# Mutating a minibinder against a DUF4097 family beta strand repeat-containing protein from Actinacidiphila

Target sequence: MLDGVSGRVRVTAEPGAREVSGSFQRADGRPALVRAGGGQGRGGTLTVSCADEGGAPQPCDGDLVLVVPEHTGLRLRQTSGEADVDGLGGDEVSLTGSSLRLTTHALHPAHADVTLTSGSADLGFSAAPGDLDLHATSASVAVRLPQVDGGYAVSTNATSADVQVQVPRDDAASHHVAVTVTSGSLALQNA

Starting binder: LFILDDDGTLTGYDGPPPDADAAEPVELSSFFFVIKDGTLTIYAPDPNDPNDFNRVVAVFRRRR

In silico complex, binder last:
Amino acid sequence: MLDGVSGRVRVTAEPGAREVSGSFQRADGRPALVRAGGGQGRGGTLTVSCADEGGAPQPCDGDLVLVVPEHTGLRLRQTSGEADVDGLGGDEVSLTGSSLRLTTHALHPAHADVTLTSGSADLGFSAAPGDLDLHATSASVAVRLPQVDGGYAVSTNATSADVQVQVPRDDAASHHVAVTVTSGSLALQNA
Amino acid sequence: LFILDDDGTLTGYDGPPPDADAAEPVELSSFFFVIKDGTLTIYAPDPNDPNDFNRVVAVFRRRR
Repeated sequence: MLDGVSGRVRVTAEPGAREVSGSFQRADGRPALVRAGGGQGRGGTLTVSCADEGGAPQPCDGDLVLVVPEHTGLRLRQTSGEADVDGLGGDEVSLTGSSLRLTTHALHPAHADVTLTSGSADLGFSAAPGDLDLHATSASVAVRLPQVDGGYAVSTNATSADVQVQVPRDDAASHHVAVTVTSGSLALQNA
Repeated sequence: LFILDDDGTLTGYDGPPPDADAAEPVELSSFFFVIKDGTLTIYAPDPNDPNDFNRVVAVFRRRR
């Protein structure tokens, strides 16, 4: 799980990879405190902590790059900046952003959950998820879904929002898309 | 927050971990890392080449 991240994040699934690797570069060039270990008995954790010029805690603004195996699940929570997520096909992809520019490509998870409060998202899927849950507040979201036999079972809940469903709909379909939008726009499109 | 499982699956954890084997923090403005076979290795740049992440500054193993 990536939590408290700000700045630019890129997560790429590499077919055939068997290990997780990555890099971090702080944007202002000042040192961050990097700690590994100290898990709650469930394994280790990589923690990156940043302080401003006066020593007060702040989010680590910088460039974070991850290269992961294709079946890796992802949970990303990012408070600002940009995120690009490419090629993940594990059981779950969960992306939560505030003031975030989010782009995904070739996602094929079994379950996807995207929550965006302010900002924008362009979400590309290479295979239809079984379940896709989308929550947008004051945000603009475009979702590109593949064409599938039987279409999608789409439910929408929009409040002062523009929701466009441009994919074939069938309430009996096996692929479910749930959309909740407050004061924003969301479009479901064929890729 | 992420953890390498035995099969390469990335697993998230909640809560602060007071693991007694945790090393003191390392101060780095940039670093590279690899999670392999239950081991997390952190690399720092060479002082003479900031693009060469050849200095191992931390190695951690999953304990249990």

Every structure and binding outcome here comes from computation rather than experiment.

## Strands 2 and 6

The first candidate, G12R with P18L, is predicted to leave affinity about unchanged, so the starting binder remains the parent. G12, in binder strand 2, only grazes target M1 and R42, and arginine finds no lasting partner. Loop position 18 makes no consistent contact with either side chain.

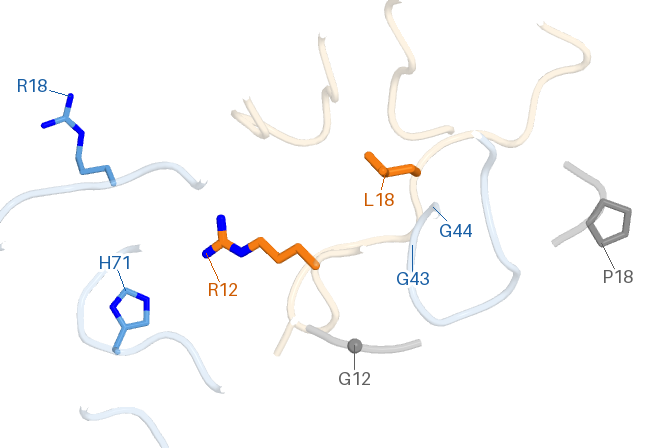
G12R and P18L near target R18, G43, G44 and H71, with the old binder overlaid on the new pose, old side chains gray, new ones orange and target residues blue. In every panel, a dashed line is a polar contact in that particular model; only those that persist from model to model count as bonds in the text.

Compared with the parent, G12L with F60Y shows a predicted gain in affinity and becomes the new parent. The pose shifts: L12 packs against target L66 and L76, and its backbone hydrogen-bonds to target R75 and R77. In strand 6, Y60 keeps phenylalanine's contact with target A36 and adds G37, G38 and G44. Binder L1 also pairs with target V48. Leucine plausibly suits its hydrophobic neighbors, but neither mutation can be credited alone.

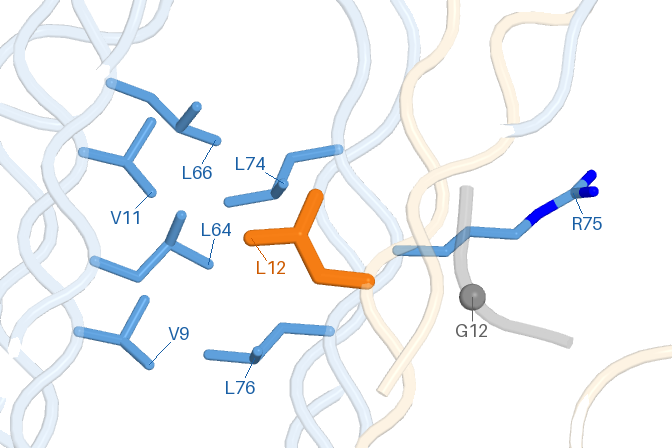
G12L among target L64, L66, L74, R75 and L76, with the old binder overlaid on the new pose.

## The hydrophobic center and strand 3

Try A23G with F31V, and modelled binding drops sharply. The parent's A23, in a loop, hydrogen-bonds through its backbone to target R35, while F31 in strand 4 nestles among target F24, V34, L46 and V48. The candidate has no reliable pose. Valine may underfill that patch, and glycine may loosen the loop.

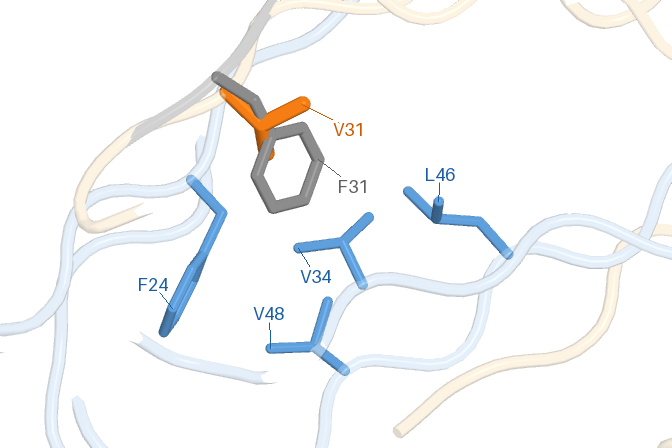
F31V beside target F24, V34, L46 and V48.

With F33T and L40F, predicted binding comes out far weaker than the parent's. F33 in strand 4 lies against target G22, S23, L46 and L66, and L40 in strand 5 against target A36 and L46. The mutant's placement is again uncertain, so lost hydrophobic bulk at 33 and crowding at 40 are only possibilities.

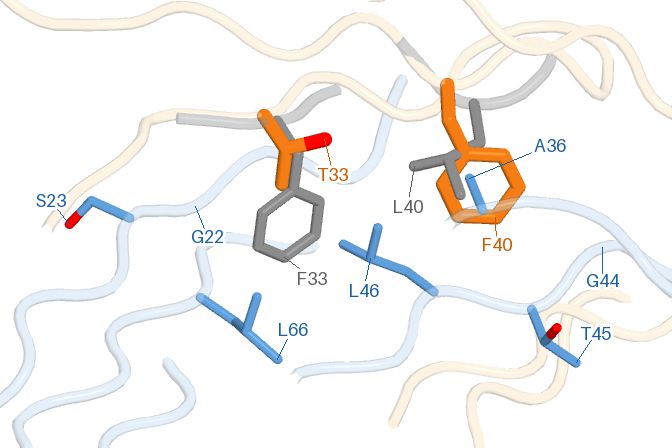
F33T and L40F with target G22, S23, A36, L46 and L66.

The predicted effect of L28V is weaker binding. This strand 3 position keeps its backbone hydrogen bond to target A32 but stops touching target V34, probably because valine is shorter. Binder V26 picks up that contact, while binder D5 loses its backbone bond to target G43.

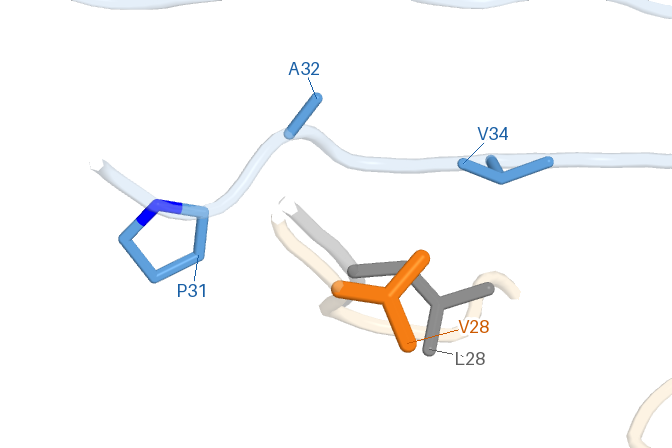
L28V next to target P31, A32 and V34.

## Charged residues along the strands

Y13D probably improves binding, going by the model, and is carried forward. Both tyrosine and aspartate at this strand 2 position rest against target R77. A negative charge beside that arginine is a reasonable explanation, and the gain comes despite binder F2 losing touch with target T45.

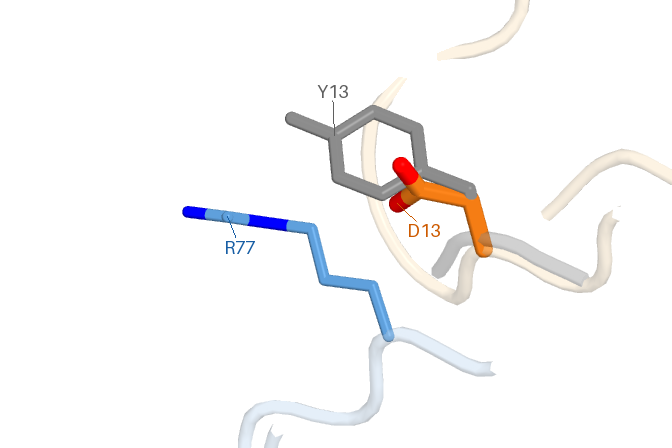
Y13D beside target R77.

The K36R substitution is predicted to be neutral and is not kept. Lysine at this strand 4 position already touches target E19, and arginine adds a salt bridge to it. Both are positively charged, which may be why the swap matters little.

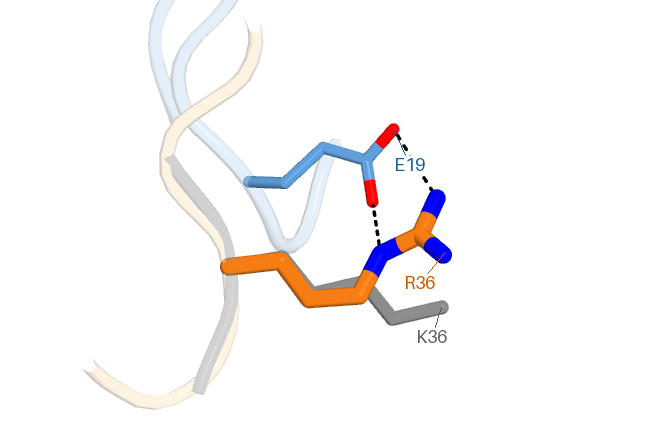
K36R beside target E19.

## The strand 1 and strand 2 hairpin

Relative to the parent, I3W with L12Y shows a large loss of predicted affinity. I3 in strand 1 pairs with target L46 and packs against L46 and L64; tryptophan instead meets target R42 and R75. Y12 trades leucine's hydrophobic partners for target G44 and T45. The pose shifts and binder L1 leaves target F24 and V48, suggesting that one or both rings are too bulky for the original fit.

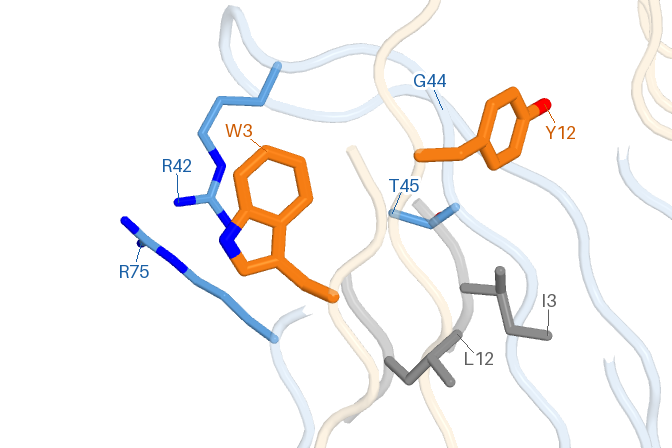
L12Y and I3W with target R42, G44, T45 and R75, the old binder overlaid on the new pose.

Try I3M with R62K, and computed binding falls steeply. M3 holds no stable target contact, and binder L1 again loses target F24 and V48. In the tail, K62 still touches target R42 but lacks arginine's hydrogen bond to its backbone. Beta-branched isoleucine may support strand pairing better than flexible methionine, though R62K could contribute.

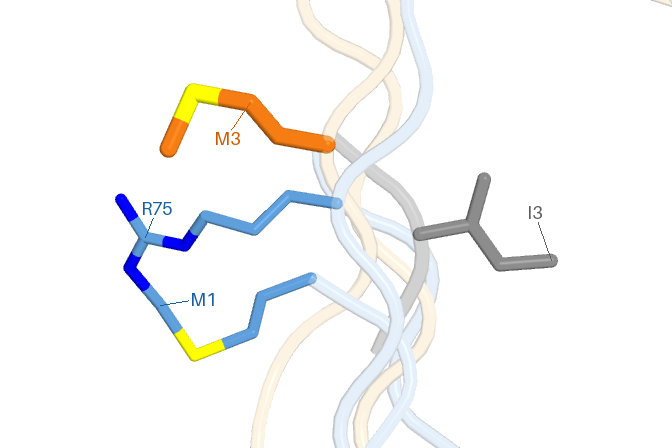
I3M near target M1 and R75, with the old binder overlaid on the new pose.

## Strand 4 and the loop at position 51

With F32R and K36R, predicted binding comes out stronger, and this candidate becomes the parent. F32 lay over target S21 and G22, whereas R32 touches target S23; R36 again forms its salt bridge with target E19. Since K36R alone was neutral, the gain probably comes from F32R or from the combination. Arginine may suit this serine-lined surface better than a hydrophobic ring.

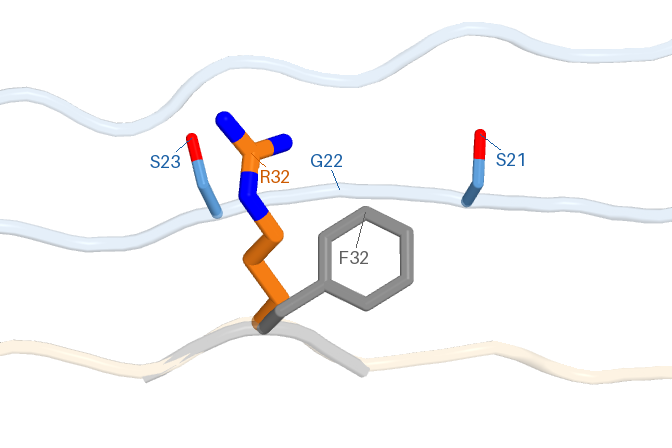
F32R alongside target S21, G22 and S23.

The modelled effect of N51D is negligible, and the parent stays. Neither side chain at this loop position engages the target consistently, so the added charge has no obvious partner.

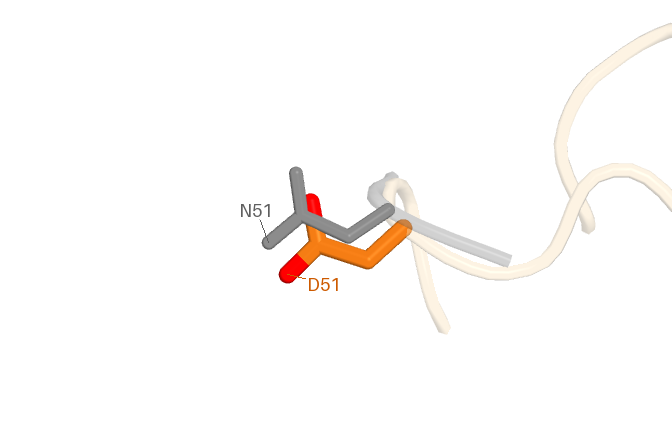
N51D, with no target residue close enough to draw.

## Pairing with the target's strands

L10H with A22D is expected to impair binding severely. L10 in strand 2 packs against target V20 and T72 and makes backbone hydrogen bonds to target G73 and R75; histidine keeps none of this. Binder I3 and L12 lose hydrophobic contacts too. Loop position 22 has no regular partner before or after, which points toward the more polar histidine without proving it responsible.

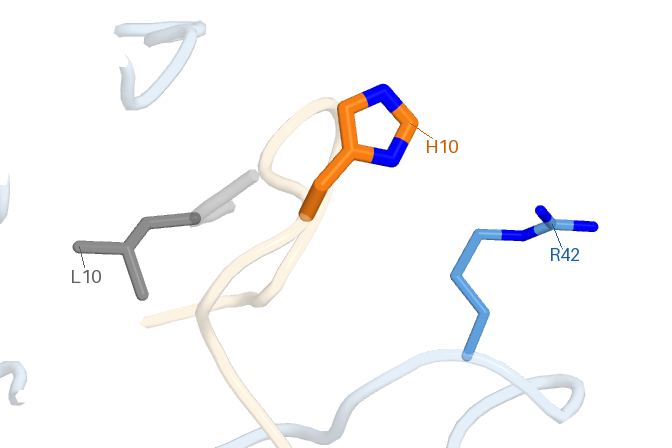
L10H near target R42, with the old binder overlaid on the new pose.

The D6L and V34Q substitutions together greatly reduce predicted affinity. Position 6 in strand 1 only skims the target, at G41 before and at R42 and G43 after. In strand 4, Q34 keeps valine's contact with target E19 and adds a hydrogen bond. Yet binder L1, F2 and L10 lose target F24, T47 and T72, respectively. The local contacts don't explain so large a drop.

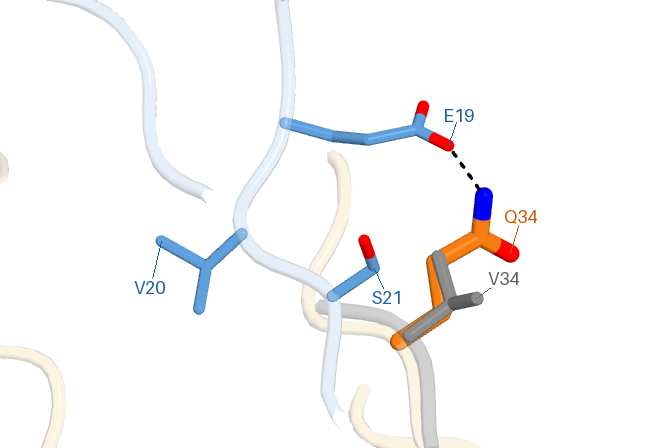
V34Q beside target E19, V20 and S21.

Against the parent, I35R shows a loss of predicted affinity. Strand 4 keeps its backbone bond to target V20, but arginine gives up isoleucine's packing there and reaches over to hydrogen-bond with the backbone of target G43. Binder Y60 also loses target G38. The polar contact apparently cannot replace the hydrophobic one.

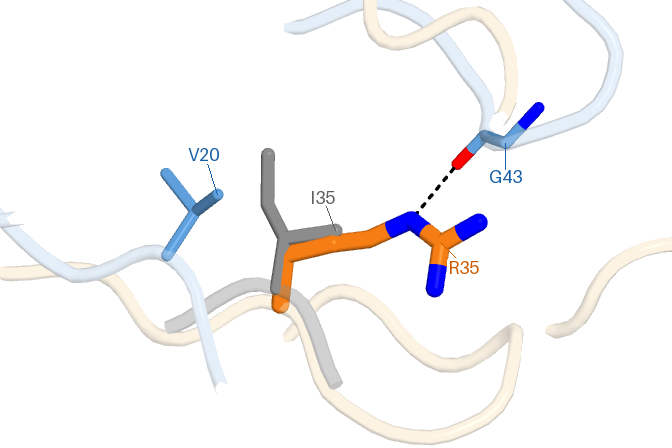
I35R with target V20 and G43.

Try L12F with R32K, and binding plunges in the model. K32 still touches target S23, but F12 abandons target L66, L74 and L76 for G44 and T45 as the pose shifts. Binder L1 loses target F24 and V48. The resemblance to the L12Y candidate suggests that position 12 accommodates rings poorly, although neither ring was tested alone.

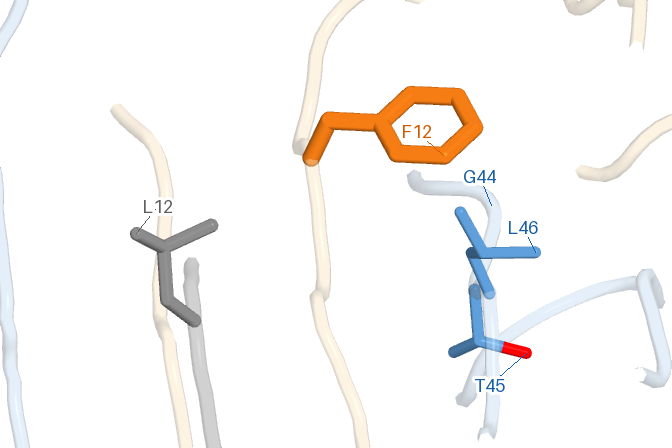
L12F near target G44, T45 and L46, with the old binder overlaid on the new pose.

With L28D, predicted binding comes out far weaker than the parent's. As with valine, the backbone bond to target A32 survives while the packing against target V34 disappears. Aspartate also puts a charge beside that hydrophobic residue, which may explain the larger penalty.

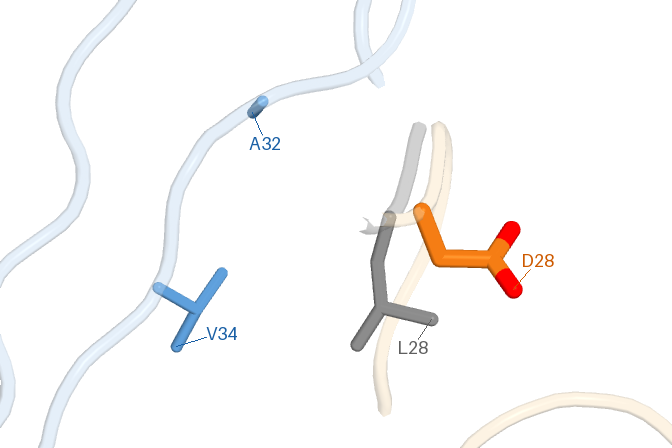
L28D next to target A32 and V34.

## The whole interface

The best design carries G12L, Y13D, F32R, K36R and F60Y. It has a confidently modelled interface and is predicted to bind far better than the starting binder.

Final binder: LFILDDDGTLTLDDGPPPDADAAEPVELSSFRFVIRDGTLTIYAPDPNDPNDFNRVVAVYRRRR

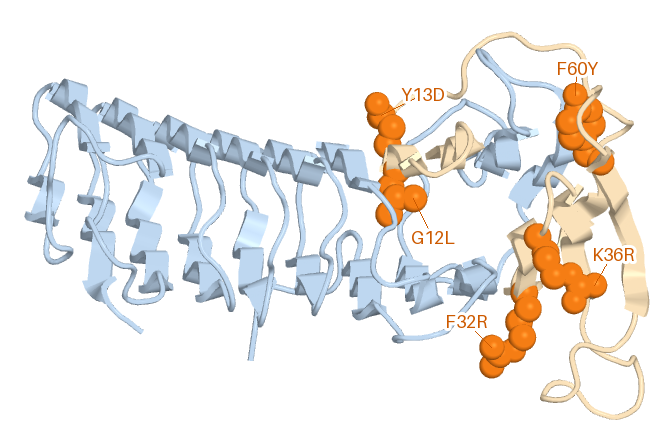
The final complex, with the target pale blue, the binder pale orange and side chains that differ from the start as orange spheres.

The predictions favor a binder that pairs its backbone with the target's strands and fills the space between them with well-sized hydrophobic side chains. That means aliphatic residues at binder positions 3 (against target L46 and L64), 10 and 35 (target V20), 12 (target L66, L74 and L76) and 28 (target V34). Binder F31, F33 and L40, all touching target L46, are best left in place, and Y60 fits along target A36 to G38, though these were only changed in pairs.

Around that core, the models favor aspartate at binder position 13, which forms a salt bridge with target R77 in the final design, and arginine at 32, beside target S23. Lysine or arginine serves at 36, facing target E19. They argue against rings at 3 and 12, shorter side chains at 28, and polar or charged replacements at 10, 28 and 35, even when these offer a new hydrogen bond.